The target is the toxin YoeB from a Candidatus Uhrbacteria bacterium, possibly a single domain of the protein. The binding site combines an extended stretch near its N-terminus with neighbouring helices and a loop. The binder is a 120-residue nanobody, numbered sequentially rather than by an antibody scheme. All structures and effects on binding are computed, not measured.

Target sequence: MPPEILRITEKKHIIPYLEARQLMQQYEKVKAQLLSGDTFRTSFKELNPQNSGIWSFRINKQFRAHSIFNGNTLRVYKIDNHQ

Starting nanobody: QVQLQESGGGLVQPGGSLRLSCAASGSVSRIYAMGWYRQAPGKQREQVATISNDGSINYADSVKGRFTISRDNAKNTVYLQMNSLKPEDTAVYYCNAVIRTDGFTLELSWGQGTQVTVSS

A model of the two together, with the target as the first chain:
Amino acid sequence: MPPEILRITEKKHIIPYLEARQLMQQYEKVKAQLLSGDTFRTSFKELNPQNSGIWSFRINKQFRAHSIFNGNTLRVYKIDNHQ
Amino acid sequence: QVQLQESGGGLVQPGGSLRLSCAASGSVSRIYAMGWYRQAPGKQREQVATISNDGSINYADSVKGRFTISRDNAKNTVYLQMNSLKPEDTAVYYCNAVIRTDGFTLELSWGQGTQVTVSS
Repeated sequence: MPPEILRITEKKHIIPYLEARQLMQQYEKVKAQLLSGDTFRTSFKELNPQNSGIWSFRINKQFRAHSIFNGNTLRVYKIDNHQ
Repeated sequence: QVQLQESGGGLVQPGGSLRLSCAASGSVSRIYAMGWYRQAPGKQREQVATISNDGSINYADSVKGRFTISRDNAKNTVYLQMNSLKPEDTAVYYCNAVIRTDGFTLELSWGQGTQVTVSS
């Protein structure tokens, strides 16, 4: 069971990466959905192996964010190009 | 900072109605969405209804058809009209907002909660 998400932050390189790929509008929408409790539509799930501590959510059909909790803050550290 | 002021809770009989209000003040231009959540004793807090800046609305299945969320943009206020209330709707109802605090950080801001009790 993940902690309640109260805040979403990003490592330094994440925003420039998303801007370069014109993903910022989609990403902002998904962050707001996560904070509103929509873990289904965002495909929010812990990656294998079990208890990895790494959580994924979908930005669109091609891109996913990888993140780690610090308390109730979800920190995005990587954008994955998943085809 | 965004401050949220809730009102409208109370005691009502089954089948009755209540209207909750949540007025937002402060840095309201930073609000991306507002919503209502509830927590009954011994249960996790659950989403009831949310409304986004783009007008998108979501409801929990348990309240569809009975509850209506709306927003008055001029007053920065969201409302939850609760009709056909049932004892299982008894909970503390919290307003919240998704806000941008710094750069690209989004976070939740919560009201203090208002008690709704549905009992004969």

Initially, the binder's CDR3 runs alongside target Leu6 to Ile8, pairing backbone to backbone. In the framework, Tyr37 contacts target Ser36 and Arg45 forms a salt bridge with target Glu4. All mutations are in the binder.

## Mutant 1: Y32T

Tyr32, in CDR1, only grazes target Glu28. With Y32T, the binder is predicted to end up binding far worse, so tyrosine stays. No reliable complex emerges. So light a contact hardly explains the loss, although threonine may be too short or too polar here.

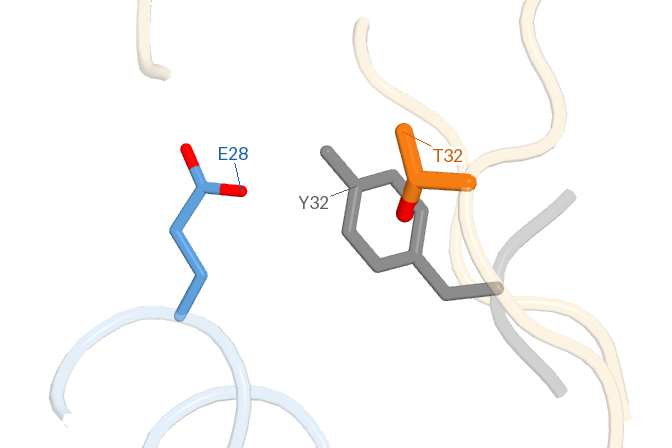
Y32T near target Glu28, with the old side chain in gray, the new one in orange and target residues in blue. Throughout, dashed lines are the polar contacts of just the one model drawn; the text goes by what most predictions agree on, which may be fewer bonds.

## Mutant 2: F104E

Phe104, in CDR3, rests on target Ile15 and Met24, and its backbone hydrogen-bonds to Lys31. The computed result is much weaker binding, and F104E is dropped. The binder's placement becomes uncertain, plausibly because a carboxylate suits neither the nonpolar patch nor nearby target Glu28.

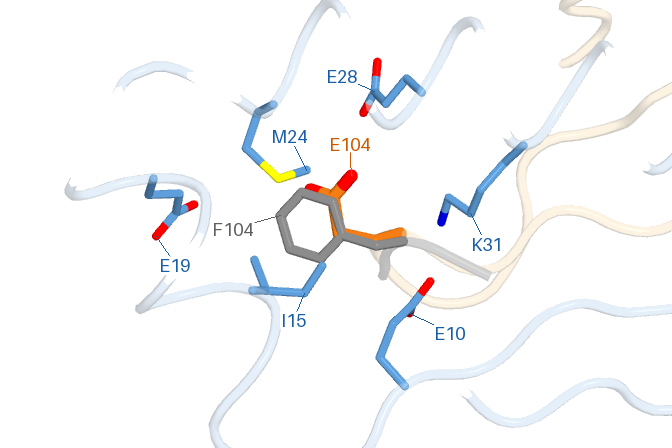
F104E with target Ile15, Met24, Glu28 and Lys31.

## Mutant 3: E107D

Glu107, in CDR3, lies against target Arg7 and forms a salt bridge with it. The starting design is predicted to remain by far the better binder. The mutant has no dependable binding mode. Aspartate keeps the charge but is one methylene shorter, suggesting that reach matters.

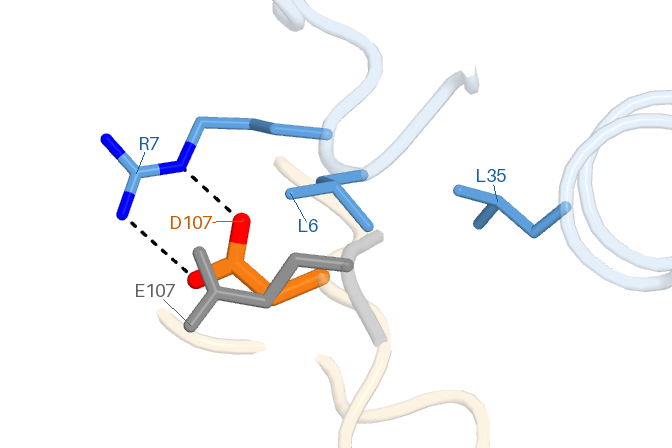
E107D with target Leu6, Arg7 and Leu35.

## Mutant 4: F104M

Methionine replaces the ring that covers target Ile15 and Met24. As for F104M, the binder is expected to bind far worse, and Phe104 is retained. No convincing complex forms. Hydrophobicity alone seems insufficient, perhaps because a flexible chain lacks the ring's broad, rigid face.

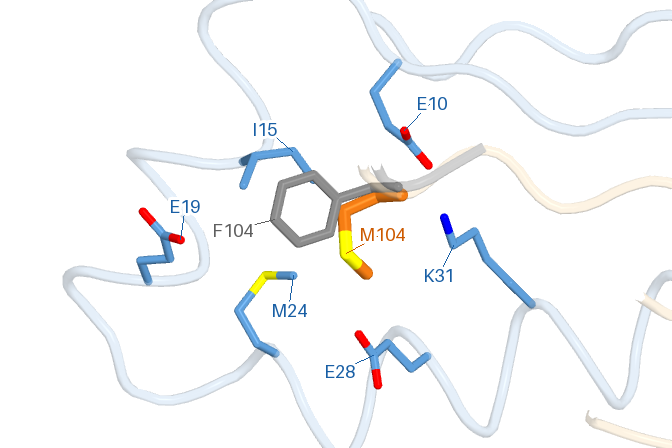
F104M with target Ile15, Met24, Glu28 and Lys31.

## Mutant 5: F104W, L106G

Phe104, on target Ile15 and Met24, changes together with Leu106. This CDR3 leucine packs against target Lys31, Ala32 and Leu35 and makes a backbone hydrogen bond with Ile8. Much weaker binding is computed, and the pair is discarded. The binding mode is unresolved. Glycine could leave a cavity and loosen the backbone, but the two effects are not separated.

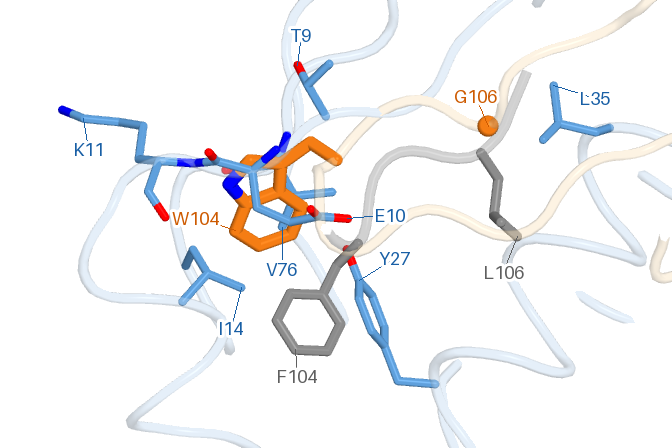
F104W and L106G laid onto the earlier design's pose, with target Thr9, Glu10, Ile14, Tyr27 and Leu35.

## Mutant 6: V98R, L106Y, L108T

These CDR3 residues all touch target Leu35. Val98 and Leu106 also meet target Ala32, while Leu108 packs against Leu6 and pairs with its backbone. The starting design is predicted to outperform this mutant by a wide margin and stays. No trustworthy placement is found. Added charge, bulk and polarity probably disrupt the nonpolar cluster, though no single mutation can be blamed.

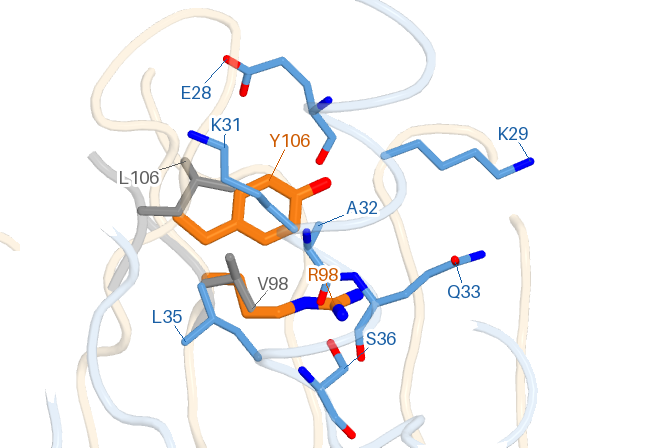
L106Y and V98R laid onto the earlier design's pose, with target Lys31, Ala32, Leu35 and Ser36.

## Mutant 7: S56D, T101V, F104W

Ser56 in CDR2 and Thr101 in CDR3 make no lasting target contact, while Phe104 covers target Ile15 and Met24. The binder ends up with better predicted binding, and this mutant becomes the best design so far.

Trp104 keeps the phenylalanine's contacts and extends to target Glu28. Asp56 forms a salt bridge with target Lys29, Val101 stays clear, and framework Trp110 gains a hydrogen bond to target Glu4. The larger ring and the new charge pair may both help. Evidently tryptophan can be accommodated, which casts suspicion on L106G in mutant 5.

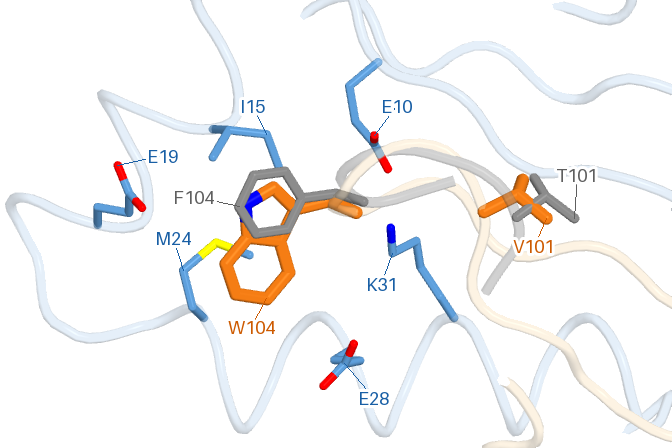
F104W and T101V with target Ile15, Met24, Glu28 and Lys31.

## Mutant 8: I99V, D102E

Neither Ile99 nor Asp102, both in CDR3, touches the target consistently. Computed binding is tighter, and both mutations are carried forward. The new side chains also stay out of contact. Binder Thr105 gains packing on target Thr9, but Tyr32 leaves target Ala32, and Asp56 and Arg100 lose their salt bridges to target Lys29 and Glu28. These shifts do not readily explain the improvement.

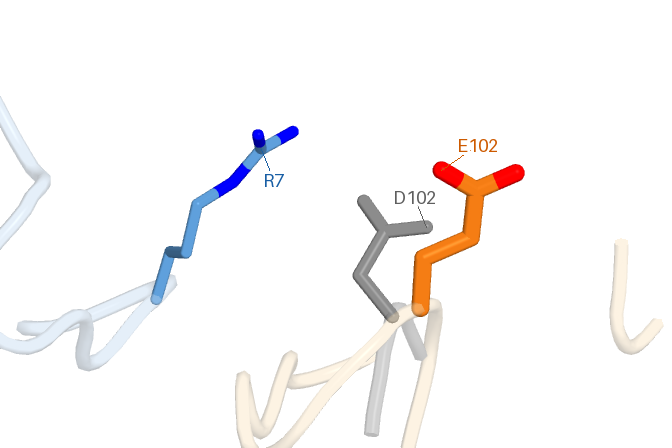
D102E with target Arg7.

## Mutant 9: Y32N, W104G, L106E

Tyr32 now packs against and hydrogen-bonds to target Glu28. Trp104 covers target Ile15, Met24 and Glu28, and Leu106 sits on Lys31, Ala32 and Leu35. The best design so far remains much the stronger predicted binder and is kept. The mutant cannot be placed with confidence, probably because so much nonpolar surface disappears at once.

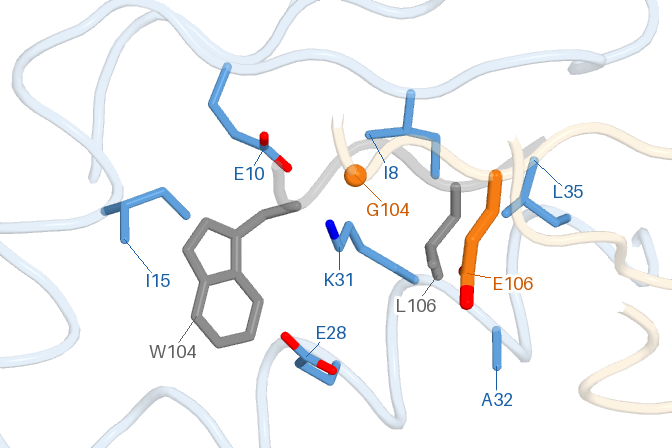
L106E and W104G with target Ile8, Ile15, Lys31, Ala32 and Leu35.

## Mutant 10: Y32L

Leucine replaces the tyrosine whose hydrogen bond and packing engage target Glu28. The binder is predicted to bind far better, making this the best design so far. Leu32 keeps the packing without the hydrogen bond, and binder Arg100 regains its salt bridge to Glu28. Leucine may leave room for that pairing while supplying nonpolar bulk that threonine and asparagine lack.

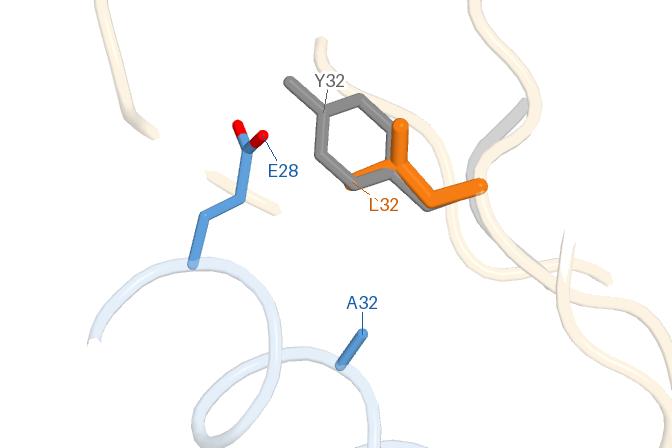
Y32L with target Glu28 and Ala32.

## Mutant 11: N58L

Asn58, in CDR2, makes only glancing contact with target Asp38 and Arg41. Tighter binding is computed, and N58L is adopted. Leu58 packs against Asp38, binder Leu32 reaches target Ala32, and Trp110 settles on target Leu6. Binder Tyr37 gives up packing on target Ser36 and hydrogen-bonds to the Leu35 backbone. The gain may reflect a closer fit across the interface.

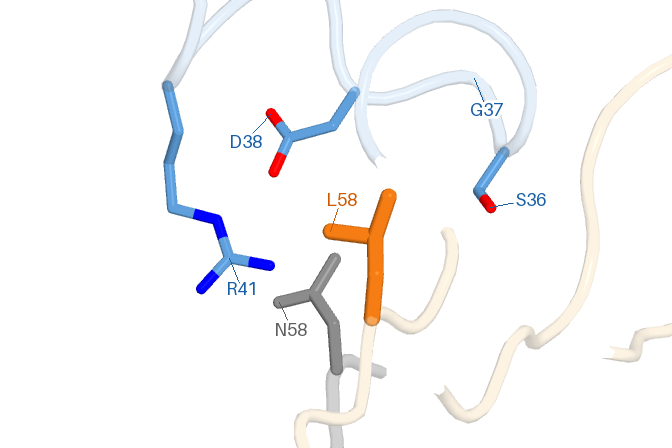
N58L with target Ser36, Gly37, Asp38 and Arg41.

## Mutant 12: D56I

At this stage Asp56 forms a salt bridge with target Arg41. With D56I, the best design so far is roughly matched in predicted binding and is not replaced. Ile56 merely brushes target Lys29, Gln33 and Arg41. The salt bridge appears dispensable, perhaps because water competes for such peripheral charges.

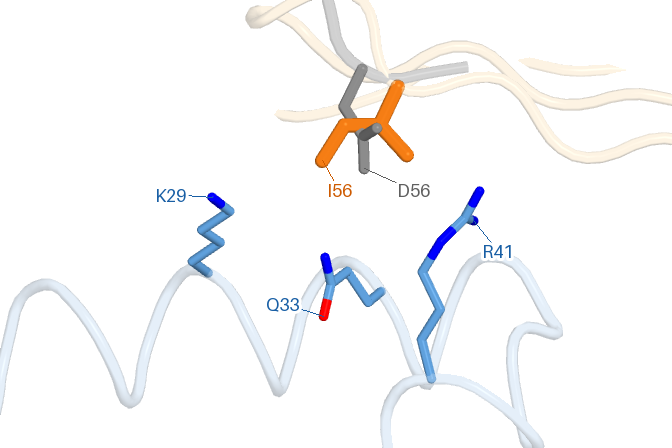
D56I with target Lys29, Gln33 and Arg41.

## Mutant 13: W104E

Trp104 spans target Ile15, Met24 and Glu28. As for W104E, the binder is expected to bind worse, so tryptophan stays. Glu104 still touches Ile15 and Met24 and keeps the backbone hydrogen bond to Lys31, but its charge lies close to Glu28. Repulsion and reduced coverage are likely costs. The penalty is milder than in mutant 2, possibly because the surrounding interface now holds the loop better.

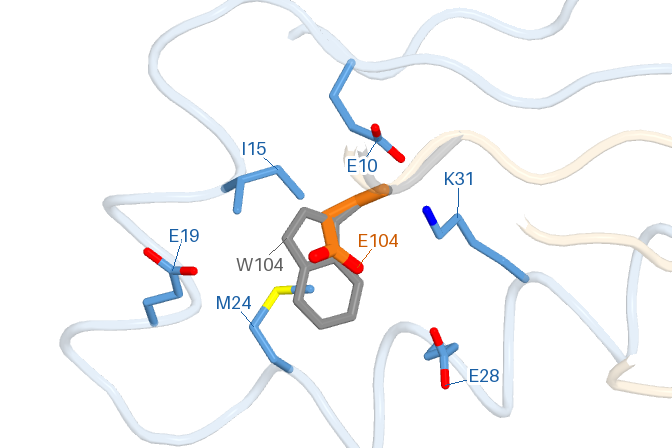
W104E with target Ile15, Met24, Glu28 and Lys31.

## Mutant 14: D54N

Asp54, in CDR2, makes marginal contact with target Lys29. Computed binding is essentially unaltered, and the mutation is not taken up. Asn54 is equally marginal, and binder Asp56 loses its salt bridge to target Arg41, again suggesting that these CDR2 charges contribute little.

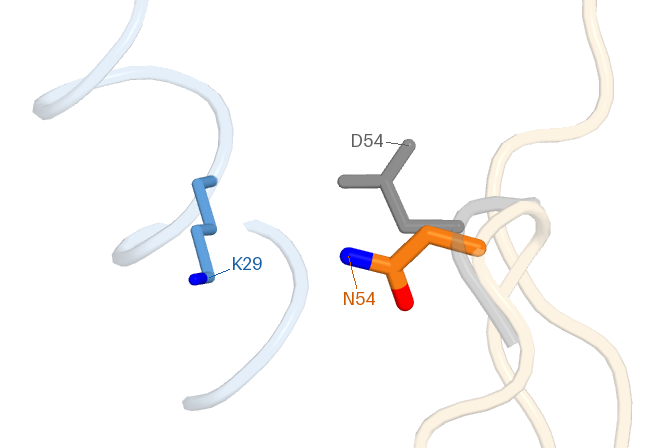
D54N with target Lys29.

## Mutant 15: D56S, L58K, L108R

Asp56 pairs with target Arg41, Leu58 rests on Asp38, and Leu108 packs against Leu6 and Leu35. The best design so far is predicted to bind far better than this mutant and stays.

Ser56 loses contact, while Lys58 still touches target Asp38. Arg108 retains the leucine's contacts and adds a salt bridge to target Glu4 and hydrogen bonds to the Ile5 and Leu35 backbones, but binder Trp110 comes off target Leu6. The added polar contacts may not repay the cost of placing a charge among leucines, although L58K could also contribute.

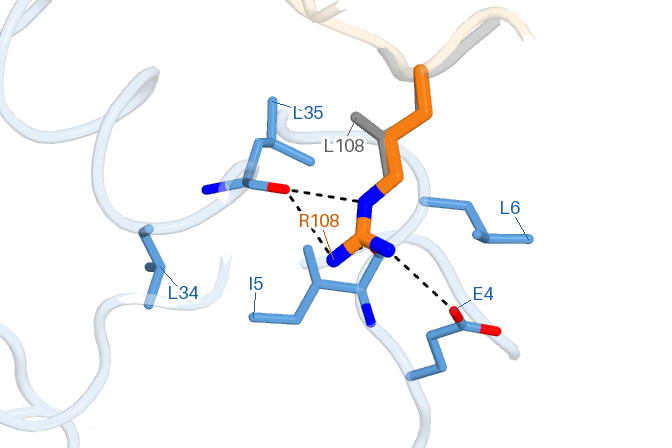
L108R with target Glu4, Ile5, Leu6 and Leu35.

## Mutant 16: T105A, L106V, L108Y

Thr105 lies against target Arg7 and Thr9, while Leu106 and Leu108 pair with the target backbone and flank its Leu35. The binder ends up with far worse predicted binding, and the set is rejected. No reliable complex is obtained. Shortening two side chains while enlarging a third plausibly spoils a shape-specific fit.

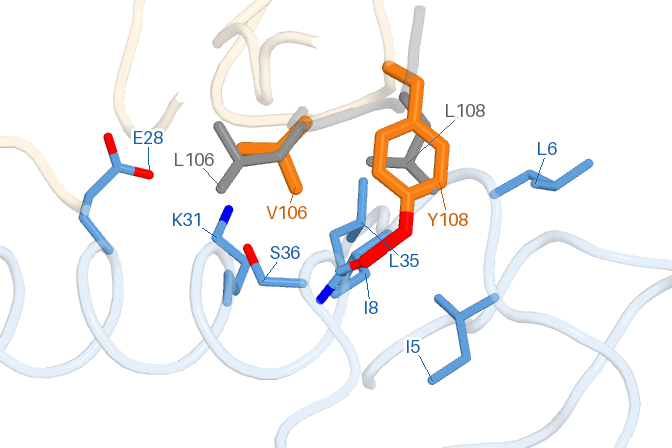
L106V and L108Y with target Leu6, Ile8, Lys31 and Leu35.

## Mutant 17: D56W, L106F, L108N

Asp56 pairs with target Arg41, Leu106 contacts Lys31, Ala32 and Leu35, and Leu108 contacts Leu6 and Leu35. Computed binding is much weaker, and none of the mutations is kept.

The backbone pairing survives, and Trp56 packs against target Lys29, Ala32 and Gln33. Phe106 trades target Ala32 for Glu28, while Asn108 hydrogen-bonds to the Leu35 backbone but stops packing on Leu6. Binder Leu32 loses both Glu28 and Ala32, so the new rings may be crowding it out.

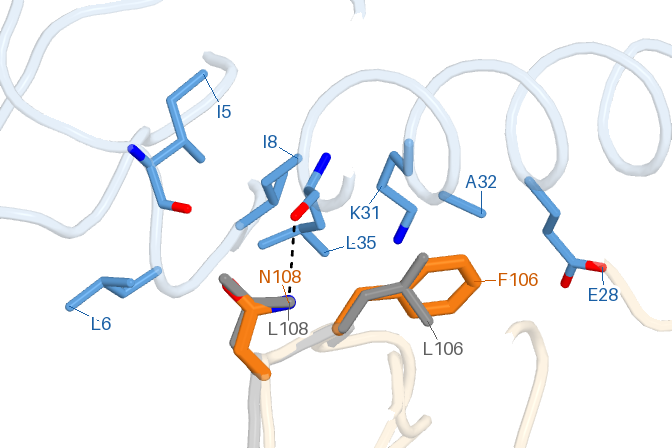
L106F and L108N with target Leu6, Glu28, Lys31, Ala32 and Leu35.

## Mutant 18: G103P, W104D, L106N

Gly103, in CDR3, has no lasting target contact, whereas Trp104 covers target Ile15 and Met24 and Leu106 meets Lys31, Ala32 and Leu35. The best design so far remains by far the better predicted binder. The mutant's placement is uncertain. Proline may distort the loop, and both nonpolar side chains give way to small polar ones.

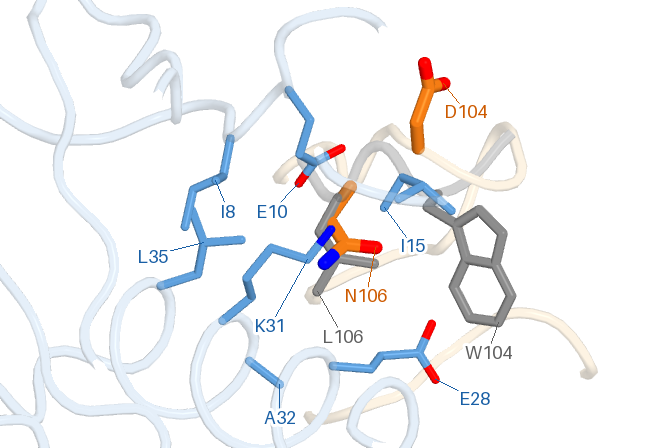
L106N and W104D laid onto the earlier design's pose, with target Ile15, Glu28, Lys31 and Leu35.

## The resulting design

The best design overall is mutant 11, carrying Y32L, S56D, N58L, I99V, T101V, D102E and F104W. Its interface is modelled with confidence, and it is predicted to bind far better than the starting nanobody.

Final sequence: QVQLQESGGGLVQPGGSLRLSCAASGSVSRILAMGWYRQAPGKQREQVATISNDGDILYADSVKGRFTISRDNAKNTVYLQMNSLKPEDTAVYYCNAVVRVEGWTLELSWGQGTQVTVSS

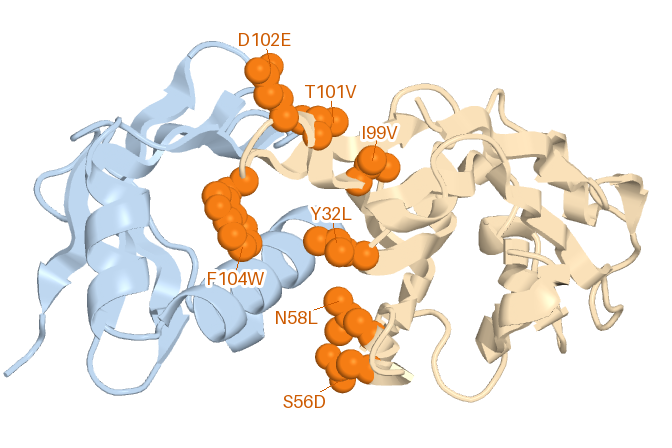
The whole final complex, with the target in pale blue, the binder in pale orange and side chains that differ from the start as orange spheres.

## What the target wants from a binder

The predictions favor a CDR3 that pairs with the backbone of target Leu6 and Ile8 and gathers Val98, Leu106 and Leu108 around target Leu35. Every mutant altering either leucine fares far worse, although each carries other mutations too. Binder position 104 is best served by a large aromatic over target Ile15 and Met24, and position 107 by glutamate long enough to reach target Arg7.

Around this core, the predictions favor leucine at binder position 32, against target Glu28 and Ala32 and alongside the salt bridge from binder Arg100 to Glu28. Leucine is also preferred at position 58, against target Asp38, whereas the charges at binder positions 54 and 56 appear individually optional.

The changes to avoid are a small polar residue at binder position 32, an acid or methionine at 104, a shorter acid at 107 and, probably, any change of size or polarity at 106 and 108. Extra hydrogen bonds and salt bridges are not predicted to make up for disturbing the nonpolar fit.